A tryptophan, followed in its loop by a phenylalanine and a second tryptophan, marks the binding site on this target, a glutaredoxin domain-containing protein from Caryophyllales. The binder is a nanobody with three binding loops, CDR1 to CDR3, and numbering runs sequentially along each chain. All structures and effects here are computational predictions, judged at the interface rather than measured.

Target: MDTLRPLVDEKPVVIFSRNNSDPVSHSMKQLFTSYGANPVVYELNQLPNRQEVENALDQVAVQTPSVPAIFIGGNFIGGANDVIGLQVRGELVQKLIDARAIWFWNRNQ

Starting nanobody: QVQLVESGGGVVQPGRSLRLSCAASGFTSNTGSEGWYRQAPGKQRELVASILIAGNLTNYADSVKGRFTISRDNSKNTMYLQMNSLKPEDTAVYYCAKFGQEGGERVEYWGQGTQVTVSS

The two are predicted to dock like this:
């Protein structure tokens, strides 16, 4: 079981941030909250296994910086630009529904 | 103290229109999904229209499609249900509802209900 699995499976939306002062991570939390999700934010500077988590994030996020790192439904999405990309393409809401991060009455037709 | 208050119900003849309002107060944010349920005598409460506040999505039960329109005025924190071409089968108590943030169809807050009666 990798280091990230317990953390990314805790909630349907998981955000890793450096610290609680990062404005990009805060904006991402606000974005998900506006859709009705309740993301968990892990601040790396407060994790007891910080180095282990950072190493795992570096392997998943092939680019730097590896934070903020966003997971939806236990799957790595990327950083803020990747989330905004989903939003612009009209794909974000369905991902949130599929992960049970939000509920919306889908057609059963 | 959070609350949802419906208004606009009444007794009308078939073919007429009503507009229901659901005023929300005491909420710290306007997020997630909201909807209108109805309960006719002897039947279970059923969802007839829903709206996702962000993303501007709506959905309707087949029995009301083309006749009912859900909308929202975010500046007033008020949800509406425009009910056109009303039929006797639309007679019910109508409830507004605010869904919880996560999981399936789970209503976190209900209004008290407003009666709609369609009869000649």
């Amino acid at each position: 079981m990798d280091t990230l699995r317990p953390l990314v499976d805790e909630k349907p939306v998981v955000i890793f941030s450096r610290n609680n002062s990062d404005p990009v991570s805060h904006s991402m939390k606000q974005l998900f909250t506006s859709y009705g999700a309740n993301p968990v934010v892990y601040e790396l500077n407060q994790l007891p296994n910080r180095q282990e988590v950072e190493n795992a994030l570096d392997q998943v996020a092939v680019q730097t910086p590896s934070v903020p790192a966003i997971f939806i439904g236990g799957n790595f999405i990327g950083g803020a630009n990747d989330v905004i990309g989903l939003q612009v393409r009209g794909e974000l809401v369905q991902k949130l529904i599929d992960a049970r991060a939000i509920w919306f009455w889908n057609r059963n037709q | 103290q959070v609350q949802l208050v419906e208004s606009g119900g009444g007794v009308v003849q078939p073919g007429r229109s009503l507009r229901l309002s659901c005023a929300a107060s005491g909420f710290t944010s306007n997020t997630g999904s909201e909807g209108w349920y109805r309960q006719a005598p002897g039947k279970q409460r059923e969802l007839v229209a829903s709206i996702l506040i962000a993303g501007n999505l709506t959905n309707y039960a087949d029995s009301v499609k083309g006749r009912f329109t859900i909308s929202r005025d975010n500046s007033k924190n008020t949800m509406y249900l425009q009910m056109n071409s009303l039929k006797p089968e639309d007679t019910a108590v109508y409830y507004c509802a605010k869904f919880g943030q996560e999981g399936g169809e789970r209503v976190e807050y209900w209004g008290q209900g407003t009666q709609v009666t369609v009869s000649s």

Each mutant is compared with the parent sequence, the best design up to that point. Substitutions are always in the binder.

## Mutant 1

Problem: Gln101 in CDR3 rests against target Gly36. What does alanine in place of Gln101 do?

Solution: The predicted effect is neutral, and glutamine stays. Ala101 makes a backbone hydrogen bond with target Trp103, perhaps offsetting the lost packing.

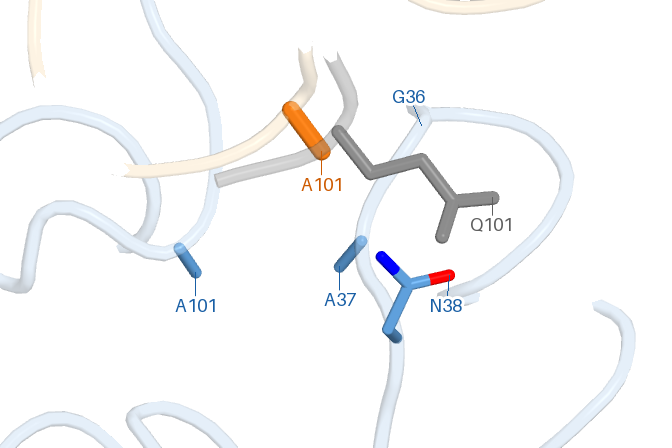
Alanine (orange) in place of Gln101 (gray), with target Gly36, Ala37 and Asn38 in blue. Here and below, any dashes link polar atoms that lie close in one sampled model; the discussion ignores those that don't recur across predictions.

## Mutant 2

Problem: Glu102 in CDR3 forms a salt bridge with target Lys11 and touches target Pro12. How does lysine in place of Glu102 fare?

Solution: The predicted effect is negative. No reliable binding pose emerges, possibly because the two lysines repel each other.

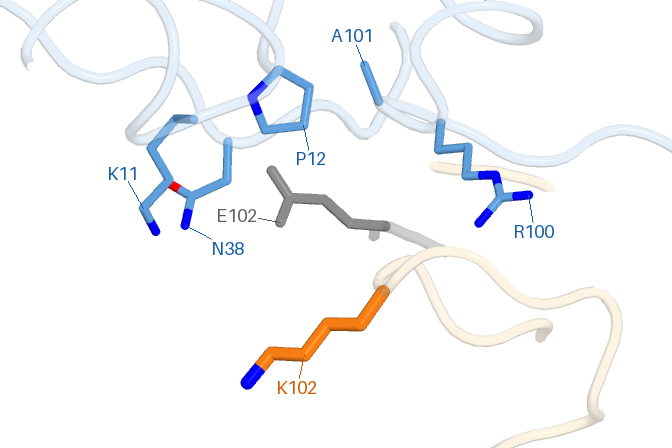
Lysine in place of Glu102, with target Lys11 and Pro12.

## Mutant 3

Problem: Ile51 in CDR2 grazes target Phe104. What follows from valine in place of Ile51?

Solution: The prediction is essentially unchanged, so isoleucine remains. Valine makes the same glancing contact, suggesting that the extra carbon contributes little.

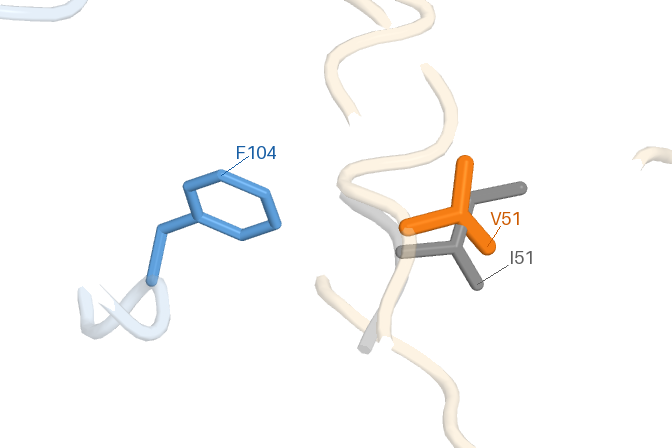
Valine in place of Ile51, with target Phe104.

## Mutant 4

Problem: Gly32 in CDR1 skims target Ser34, Tyr35 and Gly36, while Gly103 in CDR3 skims target Arg100, Ile102 and Trp103. What happens with arginine in place of both binder glycines?

Solution: The predicted effect is strongly negative. The complex has no dependable pose. Crowding is plausible, but neither substitution can be blamed individually.

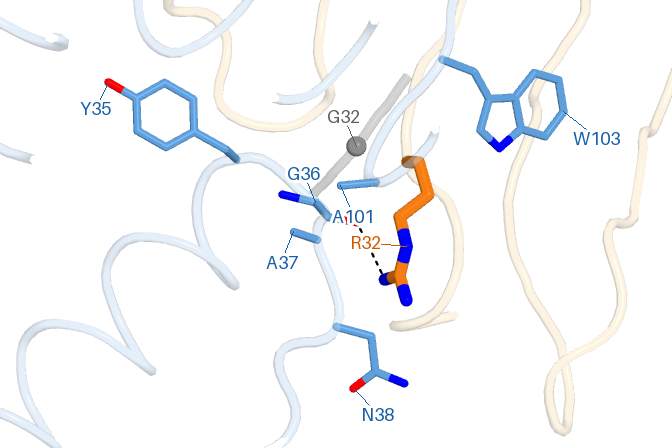
Arginine in place of Gly32, with target Tyr35, Gly36 and Trp103.

## Mutant 5

Problem: Arg106 in CDR3 has no consistent contact with the target. What about leucine in place of Arg106?

Solution: A negative effect is predicted, and the pose becomes uncertain. The contacts do not explain why.

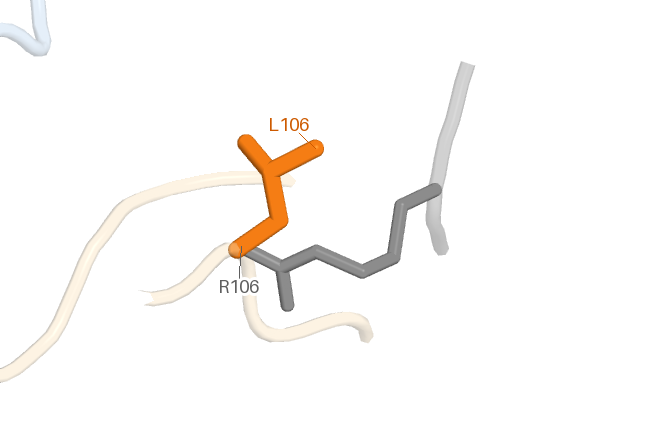
Leucine in place of Arg106, overlaid on the parent's pose, with no target residue near enough to draw.

## Mutant 6

Problem: Gly32 lightly touches target Ser34 through Gly36. How does glutamate in place of Gly32 compare?

Solution: The predicted effect is strongly negative, with no convincing pose. This spot probably needs glycine's small size or backbone freedom, which also fits the arginine result.

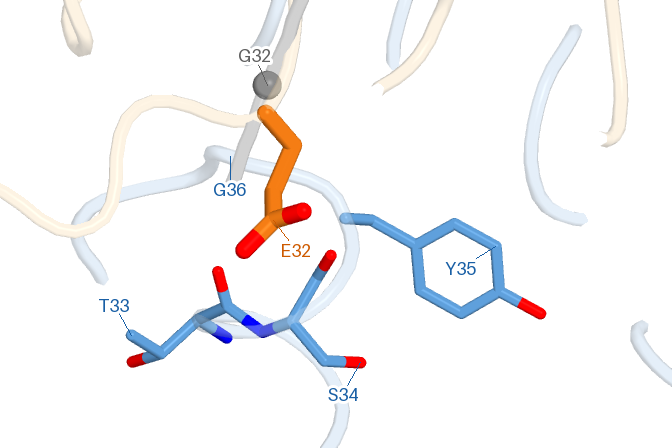
Glutamate in place of Gly32, with target Thr33 through Gly36.

## Mutant 7

Problem: Phe99 in CDR3 lies against target Trp103. What does arginine in place of Phe99 do?

Solution: Its predicted effect is negative. The binder cannot be placed reliably, perhaps because a long, charged side chain is hard to bury beside the tryptophan.

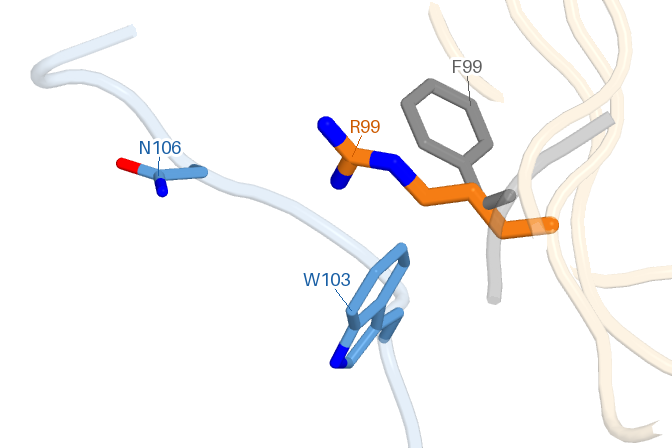
Arginine in place of Phe99, with target Trp103 and Asn106.

## Mutant 8

Problem: Ser50 in CDR2 sits against target Trp105. What comes of glycine in place of Ser50?

Solution: The predicted effect is neutral, and serine is retained. Glycine only brushes target Phe104 and Trp105, so serine's packing seems dispensable in this parent.

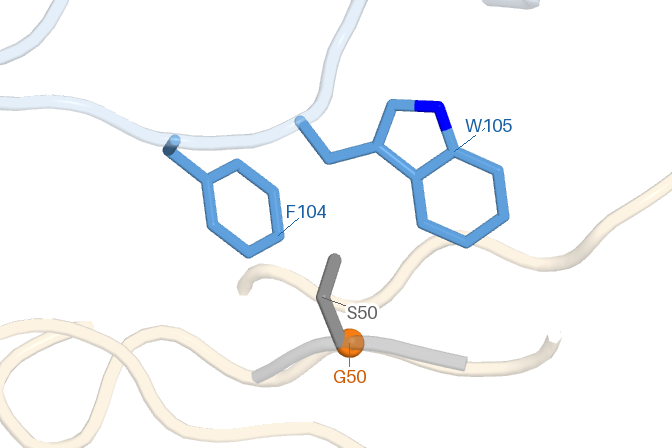
Glycine in place of Ser50, with target Phe104 and Trp105.

## Mutant 9

Problem: The ring of Phe99 meets target Trp103. What happens with glycine in place of Phe99?

Solution: The predicted effect is strongly positive, and Gly99 enters the parent sequence. Glycine hardly touches the tryptophan, but the binder shifts. Its Ser33 now packs against target Trp103 and Phe104, and its framework Tyr37 hydrogen-bonds to that same tryptophan.

The shift costs the hydrogen bond from binder Asn59 to target Trp105's backbone, binder Gln101's contact with target Gly36, and the salt bridge to target Lys11. The phenylalanine probably obstructed a closer fit worth more than these contacts.

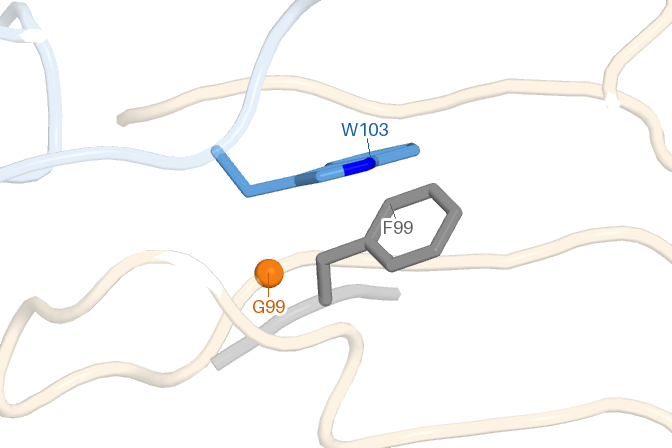
Glycine in place of Phe99, with target Trp103.

## Mutant 10

Problem: In CDR3, Gly99 grazes target Trp103 and Val107 presses against it. What about tyrosine in place of Gly99 with serine in place of Val107?

Solution: Together, their predicted effect is strongly negative. Tyr99 contacts the tryptophan, Ser107 does not, and the pose moves. Binder Gln101 and Gly104 gain contacts with target Asn38, but hydrogen bonds are lost, including binder Tyr37's. Restored bulk, lost valine packing or both could be responsible.

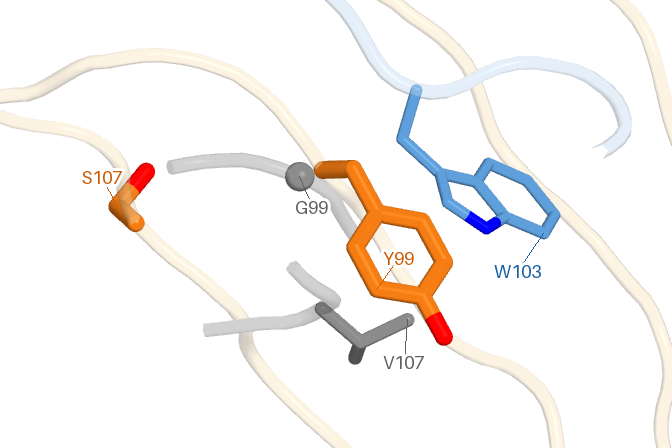
Tyrosine in place of Gly99 and serine in place of Val107, with target Trp103.

## Mutant 11

Problem: Thr31 in CDR1 contacts target Thr33 and Ser34, and Leu52 in CDR2 contacts target Tyr35, Val93 and Phe104. How do isoleucine in place of Thr31 and phenylalanine in place of Leu52 fare?

Solution: A large negative effect is predicted, and no trustworthy pose results. Either larger side chain might crowd the interface.

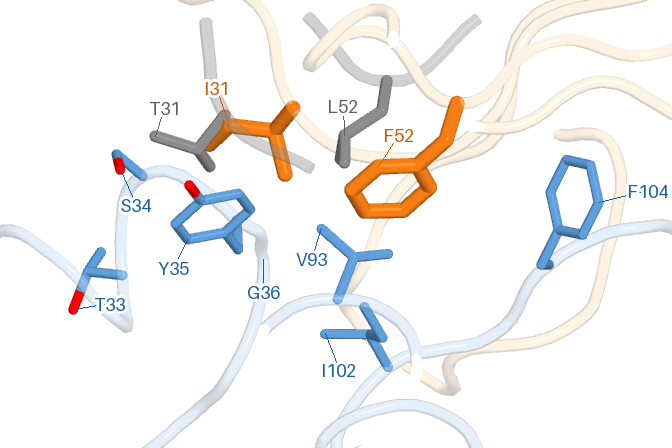
Isoleucine in place of Thr31 and phenylalanine in place of Leu52, with target Thr33, Ser34, Tyr35 and Phe104.

## Mutant 12

Problem: Gly55 in CDR2 makes no lasting target contact. What does alanine in place of Gly55 do?

Solution: The predicted effect is positive, and Ala55 is carried forward. It just reaches target Tyr35, likely adding a little nonpolar contact.

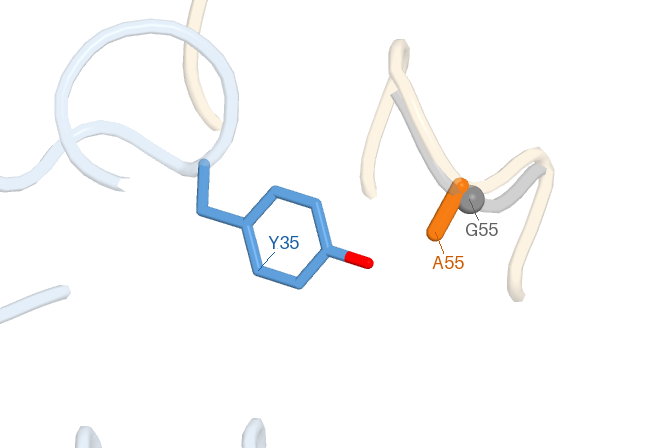
Alanine in place of Gly55, with target Tyr35.

## Mutant 13

Problem: Leu52 nestles among target Tyr35, Val93 and Phe104. What does phenylalanine in place of Leu52 do alone?

Solution: The predicted effect is strongly negative, leaving no credible pose. The rigid ring probably fits badly where leucine sits. This could account for mutant 11, though isoleucine's role there remains unknown.

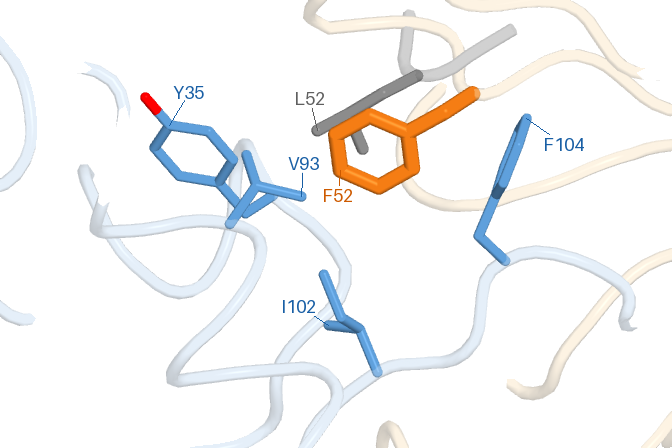
Phenylalanine in place of Leu52, with target Tyr35, Val93 and Phe104.

## Mutant 14

Problem: Thr31 touches target Thr33 and Ser34, and Gly99 brushes target Trp103. What follows from serine in place of Thr31 with isoleucine in place of Gly99?

Solution: For this pair, the predicted effect is strongly negative. Ser31 keeps only target Ser34, while Ile99 packs against the tryptophan. The pose shifts, restoring the salt bridge to target Lys11 but costing binder Ser33 and Tyr37 their packing against target Trp103. This partial reversal of mutant 9 suggests bulk at position 99, although serine may contribute.

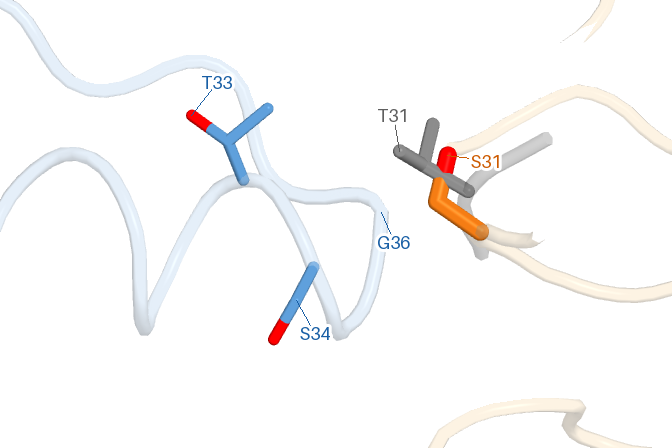
Serine in place of Thr31, with target Thr33, Ser34 and Gly36.

## Mutant 15

Problem: Binder Gly103 now skims target Gly36, Ala37, Asn38 and Ala101. How does tyrosine in place of Gly103 compare?

Solution: The predicted effect is large and negative. Tyrosine finds no steady partner, and binder Gly104 loses its backbone hydrogen bond with target Ala101. Glycine may let CDR3 bend close enough for that bond.

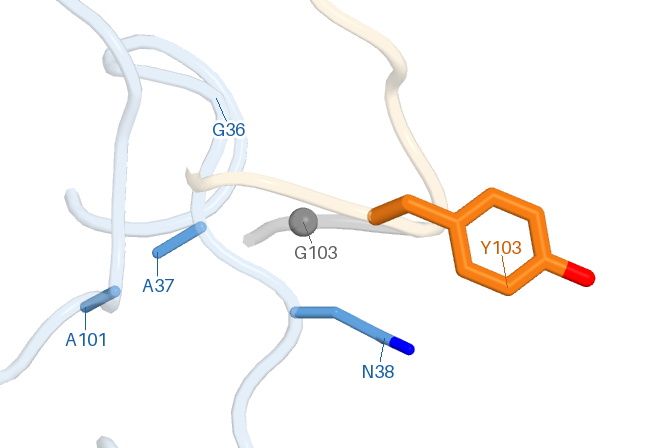
Tyrosine in place of Gly103, with target Gly36 through Asn38 and Ala101.

## Mutant 16

Problem: In CDR2, Ala55 grazes target Tyr35 and Thr58 grazes target Phe104. What happens with isoleucine in place of Ala55 and valine in place of Thr58?

Solution: The predicted effect is positive, and both are kept. Ile55 packs against target Tyr35 as binder Ala54 loses that contact. Val58 still only brushes target Phe104, against which binder Asn59 now packs. Better nonpolar coverage is a likely reason, but the two contributions cannot be separated.

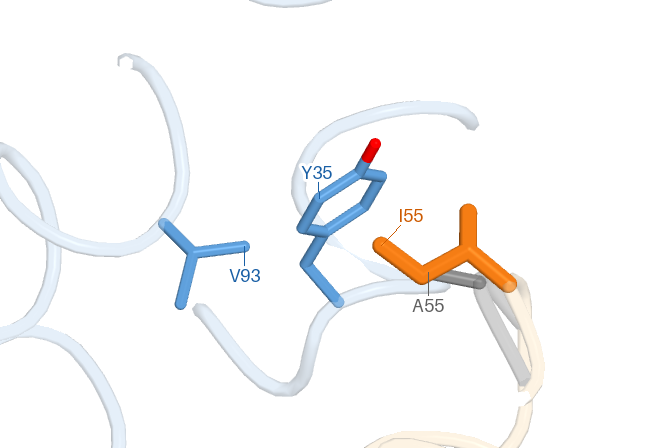
Isoleucine in place of Ala55, with target Tyr35 and Val93.

## What the target wants

Mutant 16 is the best design overall, predicted to be far better than the start. It carries Ile55, Val58 and Gly99.

Final sequence: QVQLVESGGGVVQPGRSLRLSCAASGFTSNTGSEGWYRQAPGKQRELVASILIAINLVNYADSVKGRFTISRDNSKNTMYLQMNSLKPEDTAVYYCAKGGQEGGERVEYWGQGTQVTVSS

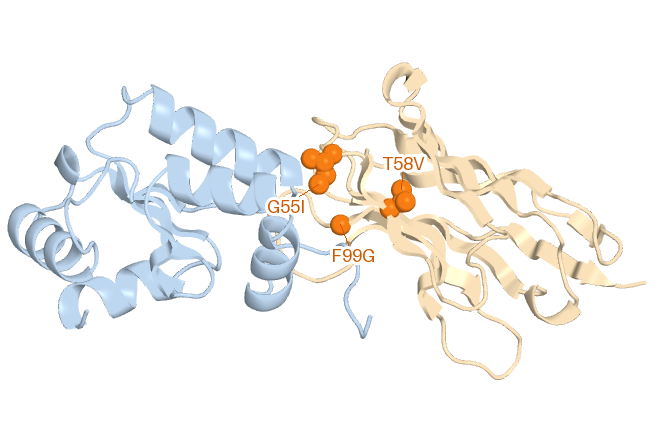
The final complex, with the target pale blue, the binder pale orange and side chains that differ from the start as orange spheres.

The predictions favor a binder that makes room for target Trp103. Glycine at binder position 99 appears to provide it, while binder Ser33, Tyr37, Leu47 and Val107 surround the tryptophan and Tyr37 hydrogen-bonds to it. Binder Ser50 and Asn59 cover target Phe104 and Trp105.

Around target Tyr35, Val93 and Phe104, the favored design uses aliphatic side chains: binder Leu52, Ile55 and Leu57, with Val58 at the edge. Glycine is favored at binder positions 32 and 103, where the loops approach closely enough for backbone hydrogen bonds.

The predictions disfavor bulk at binder positions 32, 99 and 103 and phenylalanine at 52, as well as lysine at 102 and leucine at 106 in the starting design. As position 99 suggests, a side chain can touch the target and still stand in the way of a better fit.